# Binding a helix and a strand edge on SurE

How can one small protein satisfy a greasy surface and a row of polar backbone groups at once? That is the problem at this site on the 5'-nucleotidase SurE from Acholeplasmatales. A helix displays isoleucine and tyrosines among acidic and polar side chains, while a neighbouring strand offers hydrogen bonds that demand precise geometry.

Target sequence: MRILITNDDGIQSEGLKILVEKAKKYGDIFVVAPLYEQSANSHSICVRRGIKIAESNIFPGVKTYTVDSTPADCVRYTAYGLREDFDIVFSGINCGFNLGDDIFYSGTVAGASEGALVGKKGIAFSSHYQGYEGVIAYFDIVMEYIFSNKLLEKTNVLNVNFPRKVEGIKVAKQGYTHYDSHFVYENGEYFQRGKPRFDLEEKNVDGDVYAINHNYIAITPLNIDRTDLIAYKEIVASVAQKNKK

Starting minibinder: SSEEEGIKYYEKHNLPKPFLEAYKKARKAKGGKKKATAVEVLKFFIEILKENGNDLSVFPLKKFLGYFKYVQKQQ

Modelled complex:
């Protein structure tokens, strides 16, 4: 298995270093990662300016490139510029969870999702804010769970979040973070503020936030097709409904 | 034999039969002379549980590691 490694936090991040070391046993690895941290850029790509690519020796024995753009562009440049073949993207390890509606803003998830968009697969790995101990302890166990259950035969994208304390592994849906979002005015600027209300997810027992609240490693299959298939079928049926004659 | 005695000990302490079978398979795959790792045992444990029709969507990893640590101390 040939593994493209990228991230959101940039080439210097401790999470990337951990992922490079952990991924070595699962295949032939190489790195294409952002030069700098890509603060909350969602699934963005850079189309209005050129991007800069450079080789790096930061990971001895591992072919490594830096890109002055997003994790999505790292994957796109690999597929369409370098034309390096790969089977799967490992994106992470993010310092901080990517759960629920935060998935929409996550460059970590975007890197994995771009793997699917270019016809391959992707896994996003995120850790608790305060450290990587959960992912360091349980990465290999999670990988064995994924492979032995053949999860990547059922989906092209997995989003994996590691709590600090681990009771188990749970396959979960995308939940909700319930941020108490607001803006604070300071010196002519507006700053976003808010904290998640994960406690409000206790009734969403199949959700990724619920899983994290209960100390489960959350594994969530994600679609790259944003069609609401239930609503699509209902709408088509409704507008195609014939009157009885 | 020592393997047979180990199986009786695990059953006496109410370790799950699927775990005991997984542990035995993991050791056999290594030639029986090396300790199995938790990941190696997990592979066979998942296979056996799936064959038995178990739902693995919520997997009790802490319990699994508890069984593994207990068995490793008895070697």
């Amino acid at each position: 298995m040939r593994i493209l490694i990228t991230n959101d936090d940039g080439i210097q991040s401790e999470g990337l270093k951990i992922l490079v070391e952990k991924a070595k046993k699962y295949g032939d690895i190489f790195v294409v990662a952002p030069l700098y941290e890509q603060s909350a850029n969602s699934h963005s790509i850079c189309v209005r300016r050129g991007i800069k690519i450079a080789e790096s020796n930061i990971f001895p024995g591992v072919k490594t490139y830096t890109v002055d753009s997003t994790p999505a562009d790292c994957v796109r440049y690999t597929a369409y510029g370098l034309r390096e073949d790969f089977d799967i993207v490992f994106s992470g390890i993010n310092c901080g969870f990517n759960l629920g509606d935060d998935i929409f803003y996550s460059g970590t998830v975007a890197g994995a999702s771009e793997g699917a968009l270019v016809g391959k697969k992707g896994i996003a790995f995120s850790s608790h804010y305060q450290g990587y101990e959960g992912v360091i302890a349980y990465f290999d166990i999670v990988m064995e769970y994924i492979f032995s259950n053949k999860l990547l035969e059922k989906t092209n994208v997995l989003n994996v979040n590691f709590p600090r304390k681990v009771e188990g592994i749970k396959v979960a849906k995308q939940g909700y973070t319930h941020y108490d979002s607001h803006f604070v005015y300071e010196n002519g600027e507006y700053f976003q503020r808010g904290k998640p209300r994960f406690d409000l997810e206790e009734k969403n027992v199949d959700g990724d936030v619920y899983a994290i609240n209960h100390n489960y490693i959350a594994i969530t299959p994600l679609n790259i097709d944003r069609t609401d298939l239930i609503a699509y079928k209902e709408i088509v049926a409704s507008v195609a409904q014939k009157n009885k004659k | 034999s020592s393997e047979e005695e180990g199986i009786k000990y695990y059953e006496k302490h109410n370790l799950p039969k699927p775990f005991l079978e997984a542990y035995k398979k993991a050791r056999k795959a290594k030639g029986g002379k090396k300790k199995a790792t938790a990941v190696e045992v997990l592979k066979f444990f998942i296979e056996i549980l799936k064959e038995n029709g178990n739902d693995l969507s919520v997997f009790p990893l802490k319990k699994f590691l508890g069984y593994f640590k207990y068995v490793q101390k008895q070697q």

All structures and outcomes here are computed rather than measured, and each change in binding reflects how a structure prediction model scores that variant's interface.

The binder has 75 residues, so any higher residue number belongs to the target. Initially, the binder's third helix lies against target Asp140, Ile141, Glu144, Tyr145 and Ser148. A loop leads into a short strand, residues 57 to 59, which pairs with target Ile169 and Val171. The fourth helix then meets Tyr138, Ile141 and Glu167.

A script chooses the edits and applies them to the best design so far, called the template.

## Trial 1

Q: The backbone of binder Leu56, in the loop, hydrogen-bonds to target Tyr145. What does changing leucine 56 to valine do?

A: Predicted affinity rises, and this becomes the template. Val56 keeps the bond. Elsewhere, Lys50 bonds to Asn149, Ser57 rests against Val171 and Leu61 reaches Ile169, while Phe59 leaves Tyr145. The shorter side chain may let the neighbouring segments settle more comfortably.

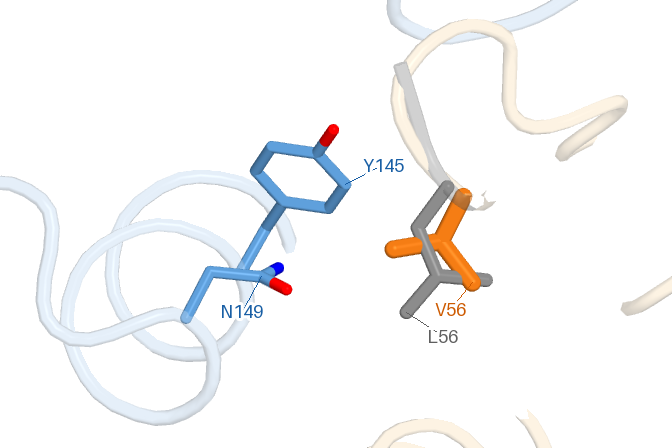
Leucine 56 to valine, with the old side chain gray, the new one orange, and target Tyr145 and Asn149 blue. Each close-up shows one of several predicted models, with close polar atoms joined by dashes; the discussion ignores those that don't recur across predictions.

## Trial 2

Q: What about isoleucine 46 to leucine, serine 57 to leucine, valine 58 to arginine and lysine 62 to tyrosine? Ile46 touches Tyr145 and Ser148, Ser57 pairs with Val171, Val58 lies against Lys170 and Tyr216, and Lys62 forms a salt bridge with Glu167.

A: The variant is far inferior by the score and cannot be placed reliably on the target. Arginine near positive Lys170 and the loss of the salt bridge are both plausible causes.

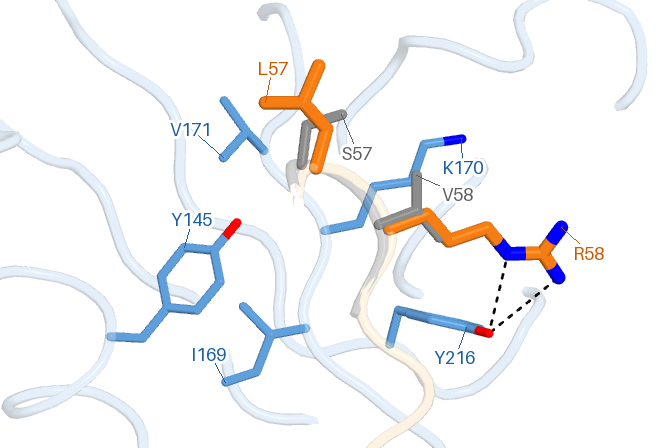
Serine 57 to leucine and valine 58 to arginine, with target Lys170, Val171 and Tyr216.

## Trial 3

Q: How do glycine 6 to alanine and valine 39 to isoleucine fare? Gly6, in the first helix, has no lasting target contact, while Val39, in the third, touches Asp140, Ile141 and Glu144.

A: Predicted affinity falls sharply. Ile39 keeps the same partners and Phe59 regains Tyr145, so the contacts do not explain the drop, and neither edit can be blamed alone.

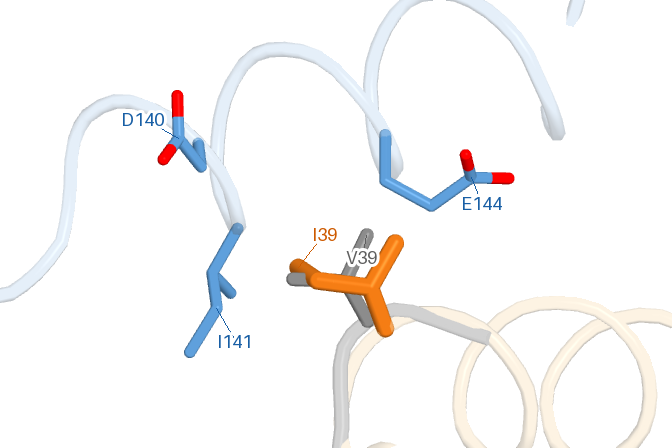
Valine 39 to isoleucine beside target Asp140, Ile141 and Glu144.

## Trial 4

Q: What follows from glutamate 3 to aspartate, valine 39 to isoleucine, leucine 42 to methionine and lysine 63 to alanine? Val39 and Leu42 both cover Ile141 and Glu144, and the other two have no steady target partner.

A: This is a poorer predicted binder. Met42 trades Glu144 for Tyr145, which Phe59 also touches again. Methionine's flexibility may carry a cost, though the edits cannot be separated.

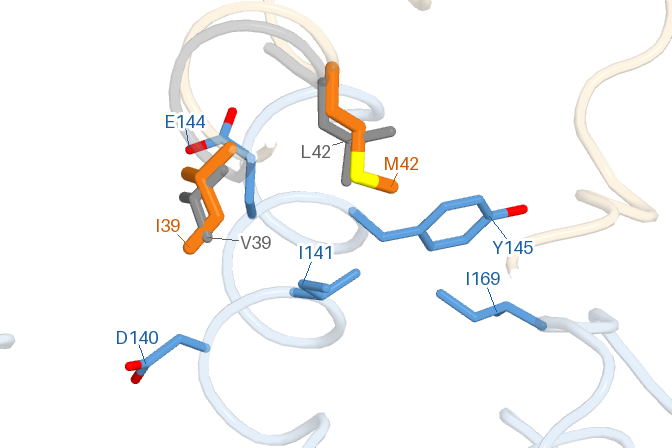
Valine 39 to isoleucine and leucine 42 to methionine, with target Asp140, Ile141, Glu144 and Tyr145.

## Trial 5

Q: Lys43 touches Glu144, Ser57 and Val58 line the target strand, and Leu61 nestles among Tyr138, Ile141, Gly168 and Ile169. What happens with lysine 43 to arginine, serine 57 to phenylalanine, valine 58 to aspartate and leucine 61 to isoleucine?

A: Predicted affinity falls steeply, despite new salt bridges from Arg43 to Glu144 and Asp58 to Lys170. Ile61 keeps leucine's partners, but position 57 loses its backbone bond to Val171, and position 58 loses Tyr216. Exposed salt bridges probably compensate poorly for frayed strand pairing.

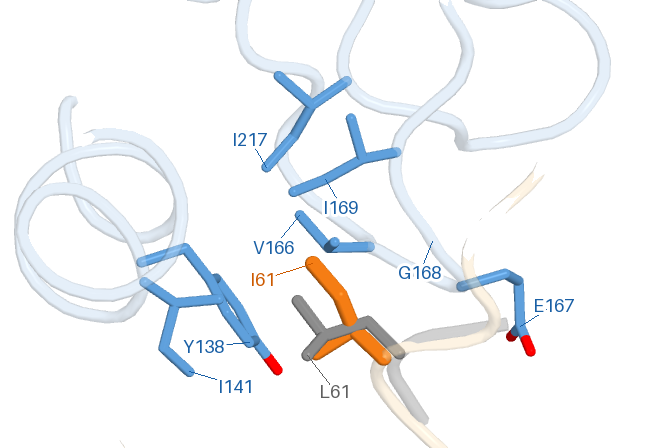
Leucine 61 to isoleucine among target Tyr138, Ile141, Gly168 and Ile169.

## Trial 6

Q: What comes of serine 57 to phenylalanine with leucine 61 to tyrosine? The old residues make backbone bonds to Val171 and Glu167, respectively.

A: The result is a much poorer predicted binder, with no dependable bound arrangement. Tyrosine may be too bulky for leucine's niche, although Phe57 could also disturb the strand.

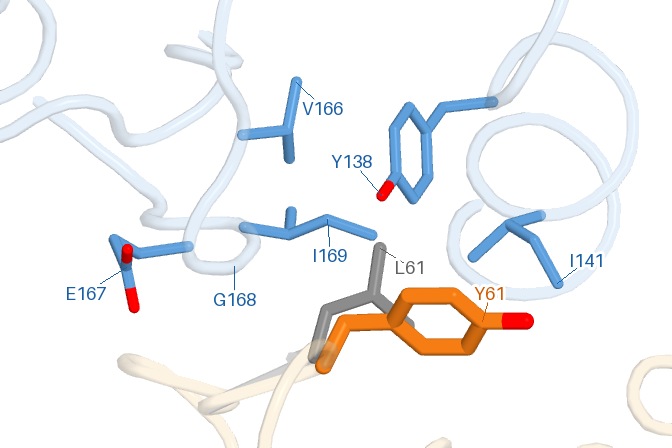
Leucine 61 to tyrosine, with target Tyr138, Ile141 and Glu167.

## Trial 7

Q: In the binder's strand, Phe59 pairs with Ile169 through its backbone. How does phenylalanine 59 to histidine turn out?

A: By the score it is far inferior, and the binder's placement becomes uncertain. Histidine has the same backbone groups but a smaller, more polar ring. The phenyl ring may therefore help hold the strand in position.

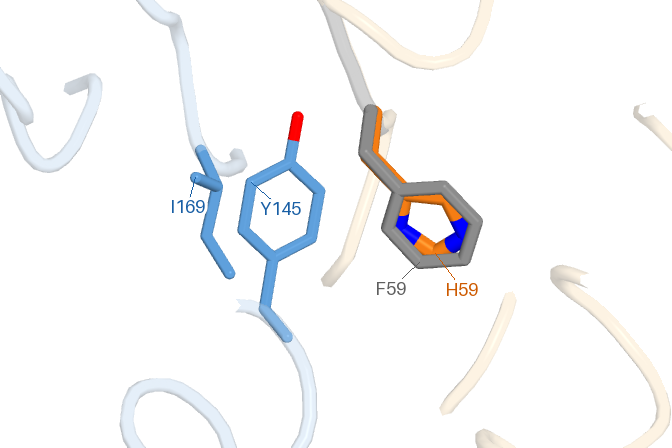
Phenylalanine 59 to histidine near target Tyr145 and Ile169.

## Trial 8

Q: What about proline 16 to alanine, alanine 38 to leucine, leucine 42 to phenylalanine and valine 56 to asparagine? Pro16 and Ala38 lack steady target contacts, Leu42 touches Ile141 and Glu144, and Val56's backbone bonds to Tyr145.

A: This is a better predicted binder, and all four edits enter the template. Leu38 reaches Ile141, Phe42 adds Tyr145, and Asn56 adds side-chain hydrogen bonds to Tyr145 and Asn149. Lys50 now touches Asn149 without bonding, while Val39 loses Asp140 and Leu61 loses Ile169. Fuller coverage of the helix and a better anchored loop may both contribute.

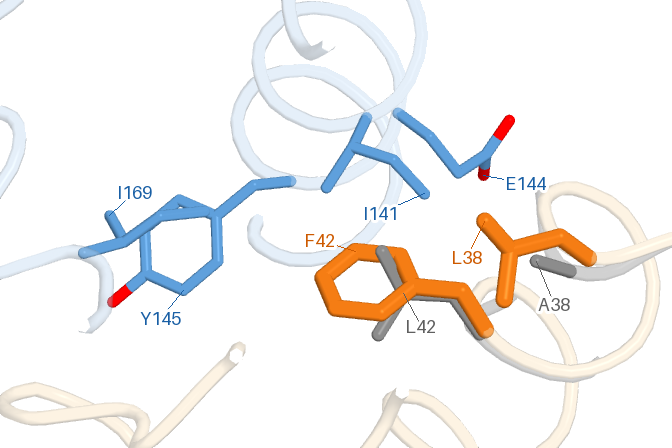
Leucine 42 to phenylalanine and alanine 38 to leucine, with target Ile141, Glu144 and Tyr145.

## Trial 9

Q: Asn56 bonds to Tyr145 and Asn149, Ser57 meets Val171, Val58 touches Lys170 and Tyr216, and Lys62 pairs with Glu167. What is the effect of asparagine 56 to tyrosine, serine 57 to asparagine, valine 58 to isoleucine and lysine 62 to glutamine?

A: A large fall in predicted affinity follows. Gln62 gains hydrogen bonds to Tyr138 and the Val166 backbone but gives up the salt bridge. Position 56 loses its side-chain bonds, and Asn57 retains only its backbone pairing. These losses may outweigh the gains.

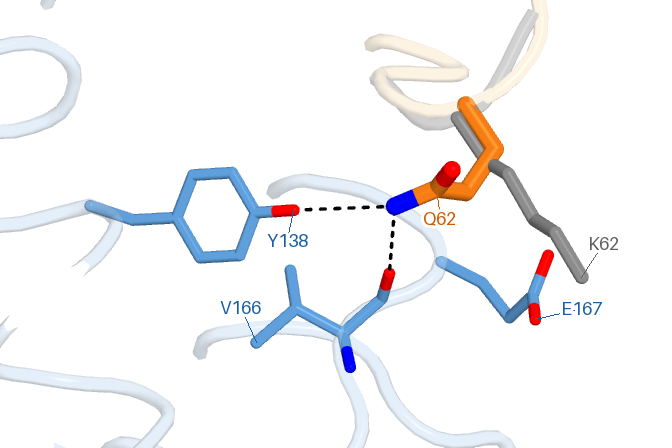
Lysine 62 to glutamine beside target Tyr138, Val166 and Glu167.

## Trial 10

Q: Val58 rests against Lys170 and Tyr216. What does valine 58 to isoleucine do alone?

A: Predicted affinity is essentially unchanged, and the template keeps valine. Both residues are branched, nonpolar and suited to strands, and they touch the same partners. The previous trial's fall thus probably comes from its other edits.

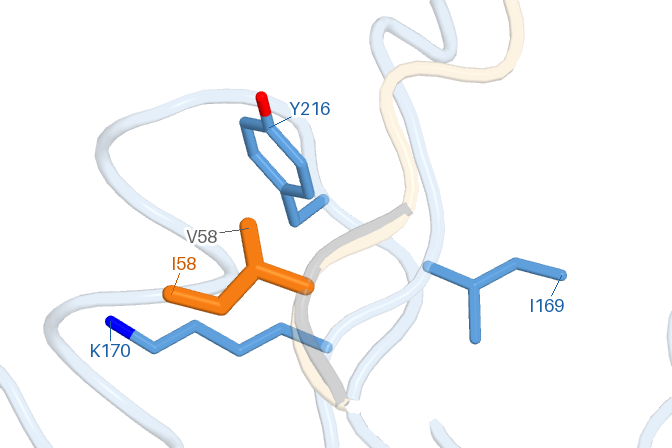
Valine 58 to isoleucine beside target Lys170 and Tyr216.

## Trial 11

Q: How about isoleucine 46 to threonine, asparagine 56 to serine, serine 57 to glutamate and leucine 65 to tryptophan? Ile46 touches Ser148, Asn56 bonds to Tyr145 and Asn149, Ser57 pairs with Val171, and Leu65 leans on Tyr138.

A: The design is markedly inferior by the score. Thr46 only grazes Ser148, Ser56 has no lasting contact, and Trp65 stays on Tyr138. Glu57 forms a salt bridge with Lys170 but also approaches negative Asp206. A loosened loop and charge repulsion are likely contributors.

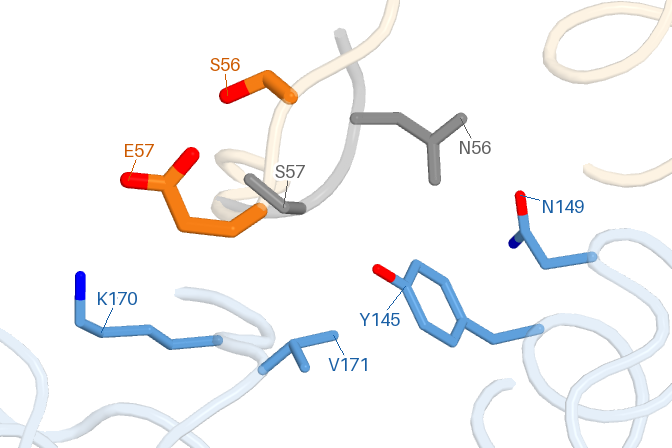
Serine 57 to glutamate and asparagine 56 to serine, with target Tyr145, Asn149, Lys170 and Val171.

## Trial 12

Q: With Asn56 bonded to Tyr145 and Asn149, and Phe59 paired with Ile169, what do asparagine 56 to serine and phenylalanine 59 to leucine bring?

A: They give a far poorer predicted binder. Leu59 keeps the pairing and touches Tyr145, but Ser56 makes only the backbone bond. Serine may be too short to replace asparagine, and losing the ring may add to the cost.

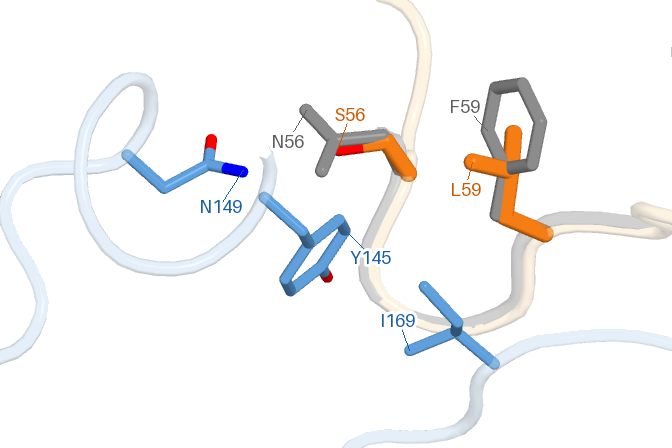
Phenylalanine 59 to leucine and asparagine 56 to serine, with target Tyr145, Asn149 and Ile169.

## Trial 13

Q: What about phenylalanine 59 to methionine alone, at the position paired with Ile169?

A: Predicted affinity falls. Met59 keeps the backbone bond and adds Tyr145, and Leu61 reaches Ile169, so lost contacts are not the explanation. A rigid ring perhaps supports this strand better than a flexible chain does.

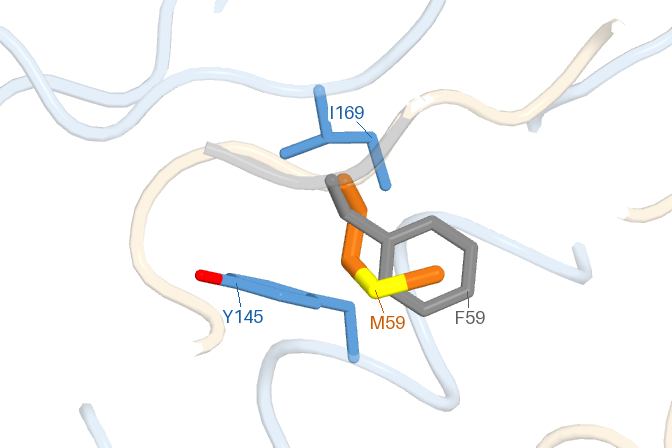
Phenylalanine 59 to methionine near target Tyr145 and Ile169.

## Trial 14

Q: Ser57 lies along Val171, and Leu61 sits against Tyr138, Ile141 and Gly168. How do serine 57 to glutamine and leucine 61 to serine fare?

A: The pair is greatly inferior by the score, and no trustworthy complex emerges. Small, polar serine would probably leave leucine's nonpolar niche unfilled, though Gln57 may share responsibility.

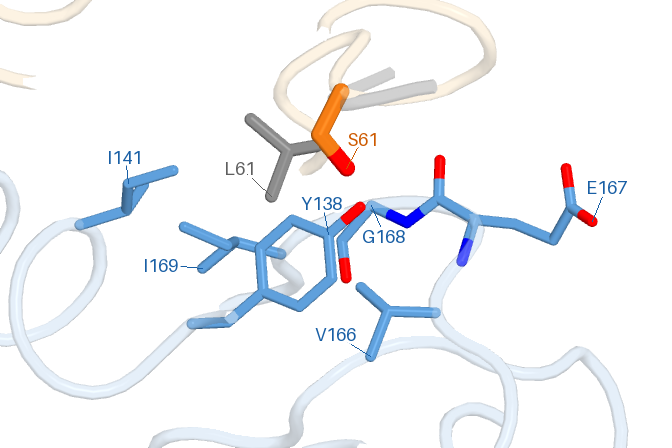
Leucine 61 to serine, with target Tyr138, Ile141 and Gly168.

## Trial 15

Q: Leu38, on the third helix, touches Ile141. What does leucine 38 to arginine change?

A: The variant is about level by the score, so leucine stays. Arg38 forms a salt bridge with Asp140 and bonds to the Ala137 backbone, while Ile46, Lys50 and Asn56 each give up an interaction. Gains at one end of the target helix seem to offset losses at the other.

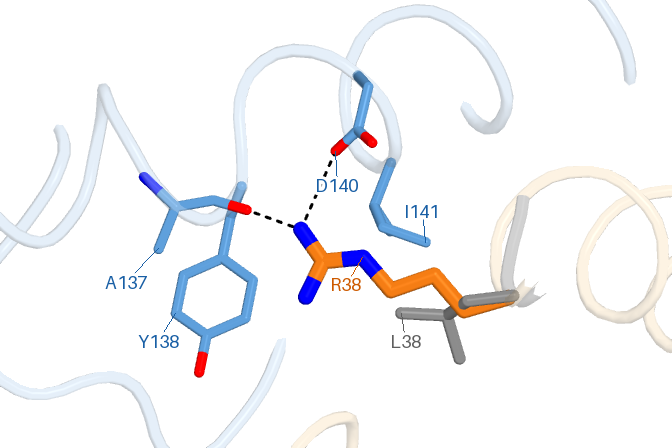
Leucine 38 to arginine beside target Ala137, Asp140 and Ile141.

## Trial 16

Q: Val39 touches Ile141 and Glu144, and Leu65, on the fourth helix, meets Tyr138. What follows from valine 39 to isoleucine and leucine 65 to glutamate?

A: Predicted affinity rises, and both edits join the template. Ile39 extends to Asp140, while Glu65 stays against Tyr138 and also hydrogen-bonds to it. Glutamate plausibly suits tyrosine by offering carbons to the ring and a carboxylate to the hydroxyl. Neither edit is isolated, however, and Ile39 also appears in two poorer designs.

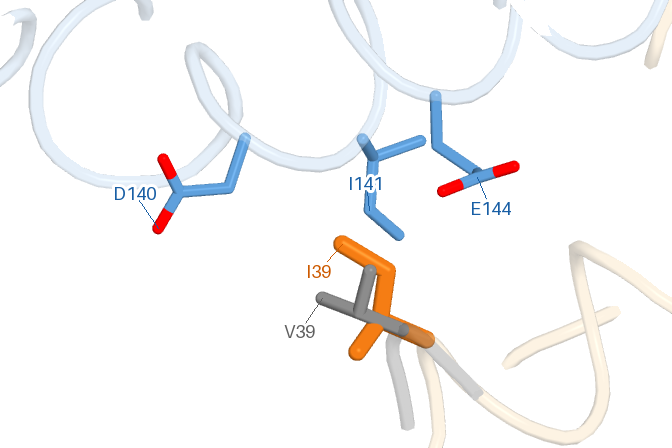
Valine 39 to isoleucine, with target Asp140, Ile141 and Glu144.

## Trial 17

Q: What about phenylalanine 42 to tyrosine, lysine 50 to alanine, asparagine 56 to histidine and glutamate 65 to glutamine? Phe42 covers Ile141, Glu144 and Tyr145, Lys50 touches Asn149, Asn56 bonds to Tyr145 and Asn149, and Glu65 bonds to Tyr138.

A: This is a much poorer predicted binder. Tyr42 bonds to the Ile141 backbone but leaves Tyr145, while His56 keeps a bond to Asn149. Ala50 and Gln65 merely brush the target, and binder Glu47 comes close to negative Glu144. Several small losses probably add up.

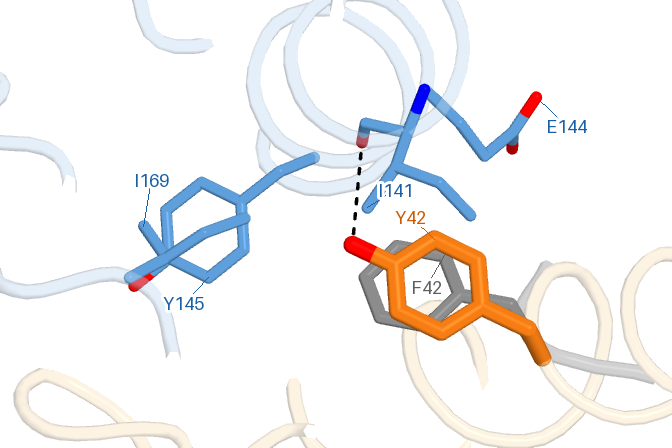
Phenylalanine 42 to tyrosine beside target Ile141, Glu144 and Tyr145.

## What this target wants

The best design comes from trial 16 and is a far better predicted binder than the start. It differs by Ala16, Leu38, Ile39, Phe42, Asn56 and Glu65.

Final sequence: SSEEEGIKYYEKHNLAKPFLEAYKKARKAKGGKKKATLIEVFKFFIEILKENGNDNSVFPLKKFEGYFKYVQKQQ

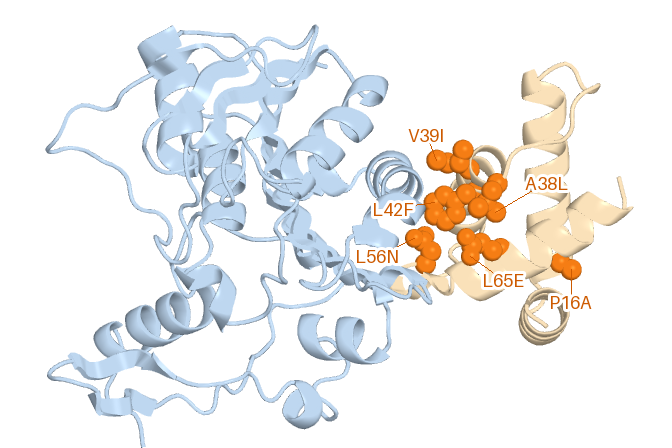
The final complex, with the target pale blue, the binder pale orange, and side chains that differ from the start as orange spheres.

Along the target helix, the predictions favor nonpolar coverage from binder positions 38, 39, 42 and 46, with phenylalanine at 42 spanning Ile141 to Tyr145. Position 38 also tolerates arginine. Around this patch they favor hydrogen-bonding side chains: Asn56 for Tyr145 and Asn149, and Glu65 for Tyr138. These gains come from grouped edits, so individual credit remains uncertain.

Along the target strand and its adjoining loop, they favor intact backbone pairing from positions 57, 59, 61 and 62. The preferred side chains are a small serine at 57, valine or isoleucine at 58, phenylalanine at 59, leucine at 61 and lysine at 62. Phe59 has the clearest support, since both lone replacements lower predicted affinity.

The predictions argue against replacing that ring and, less directly, against enlarging Ser57, reshaping Leu61, shortening Asn56 or bringing like charges together. Extra salt bridges do not rescue predicted affinity in the designs that lose strand pairing or the loop's hydrogen bonds.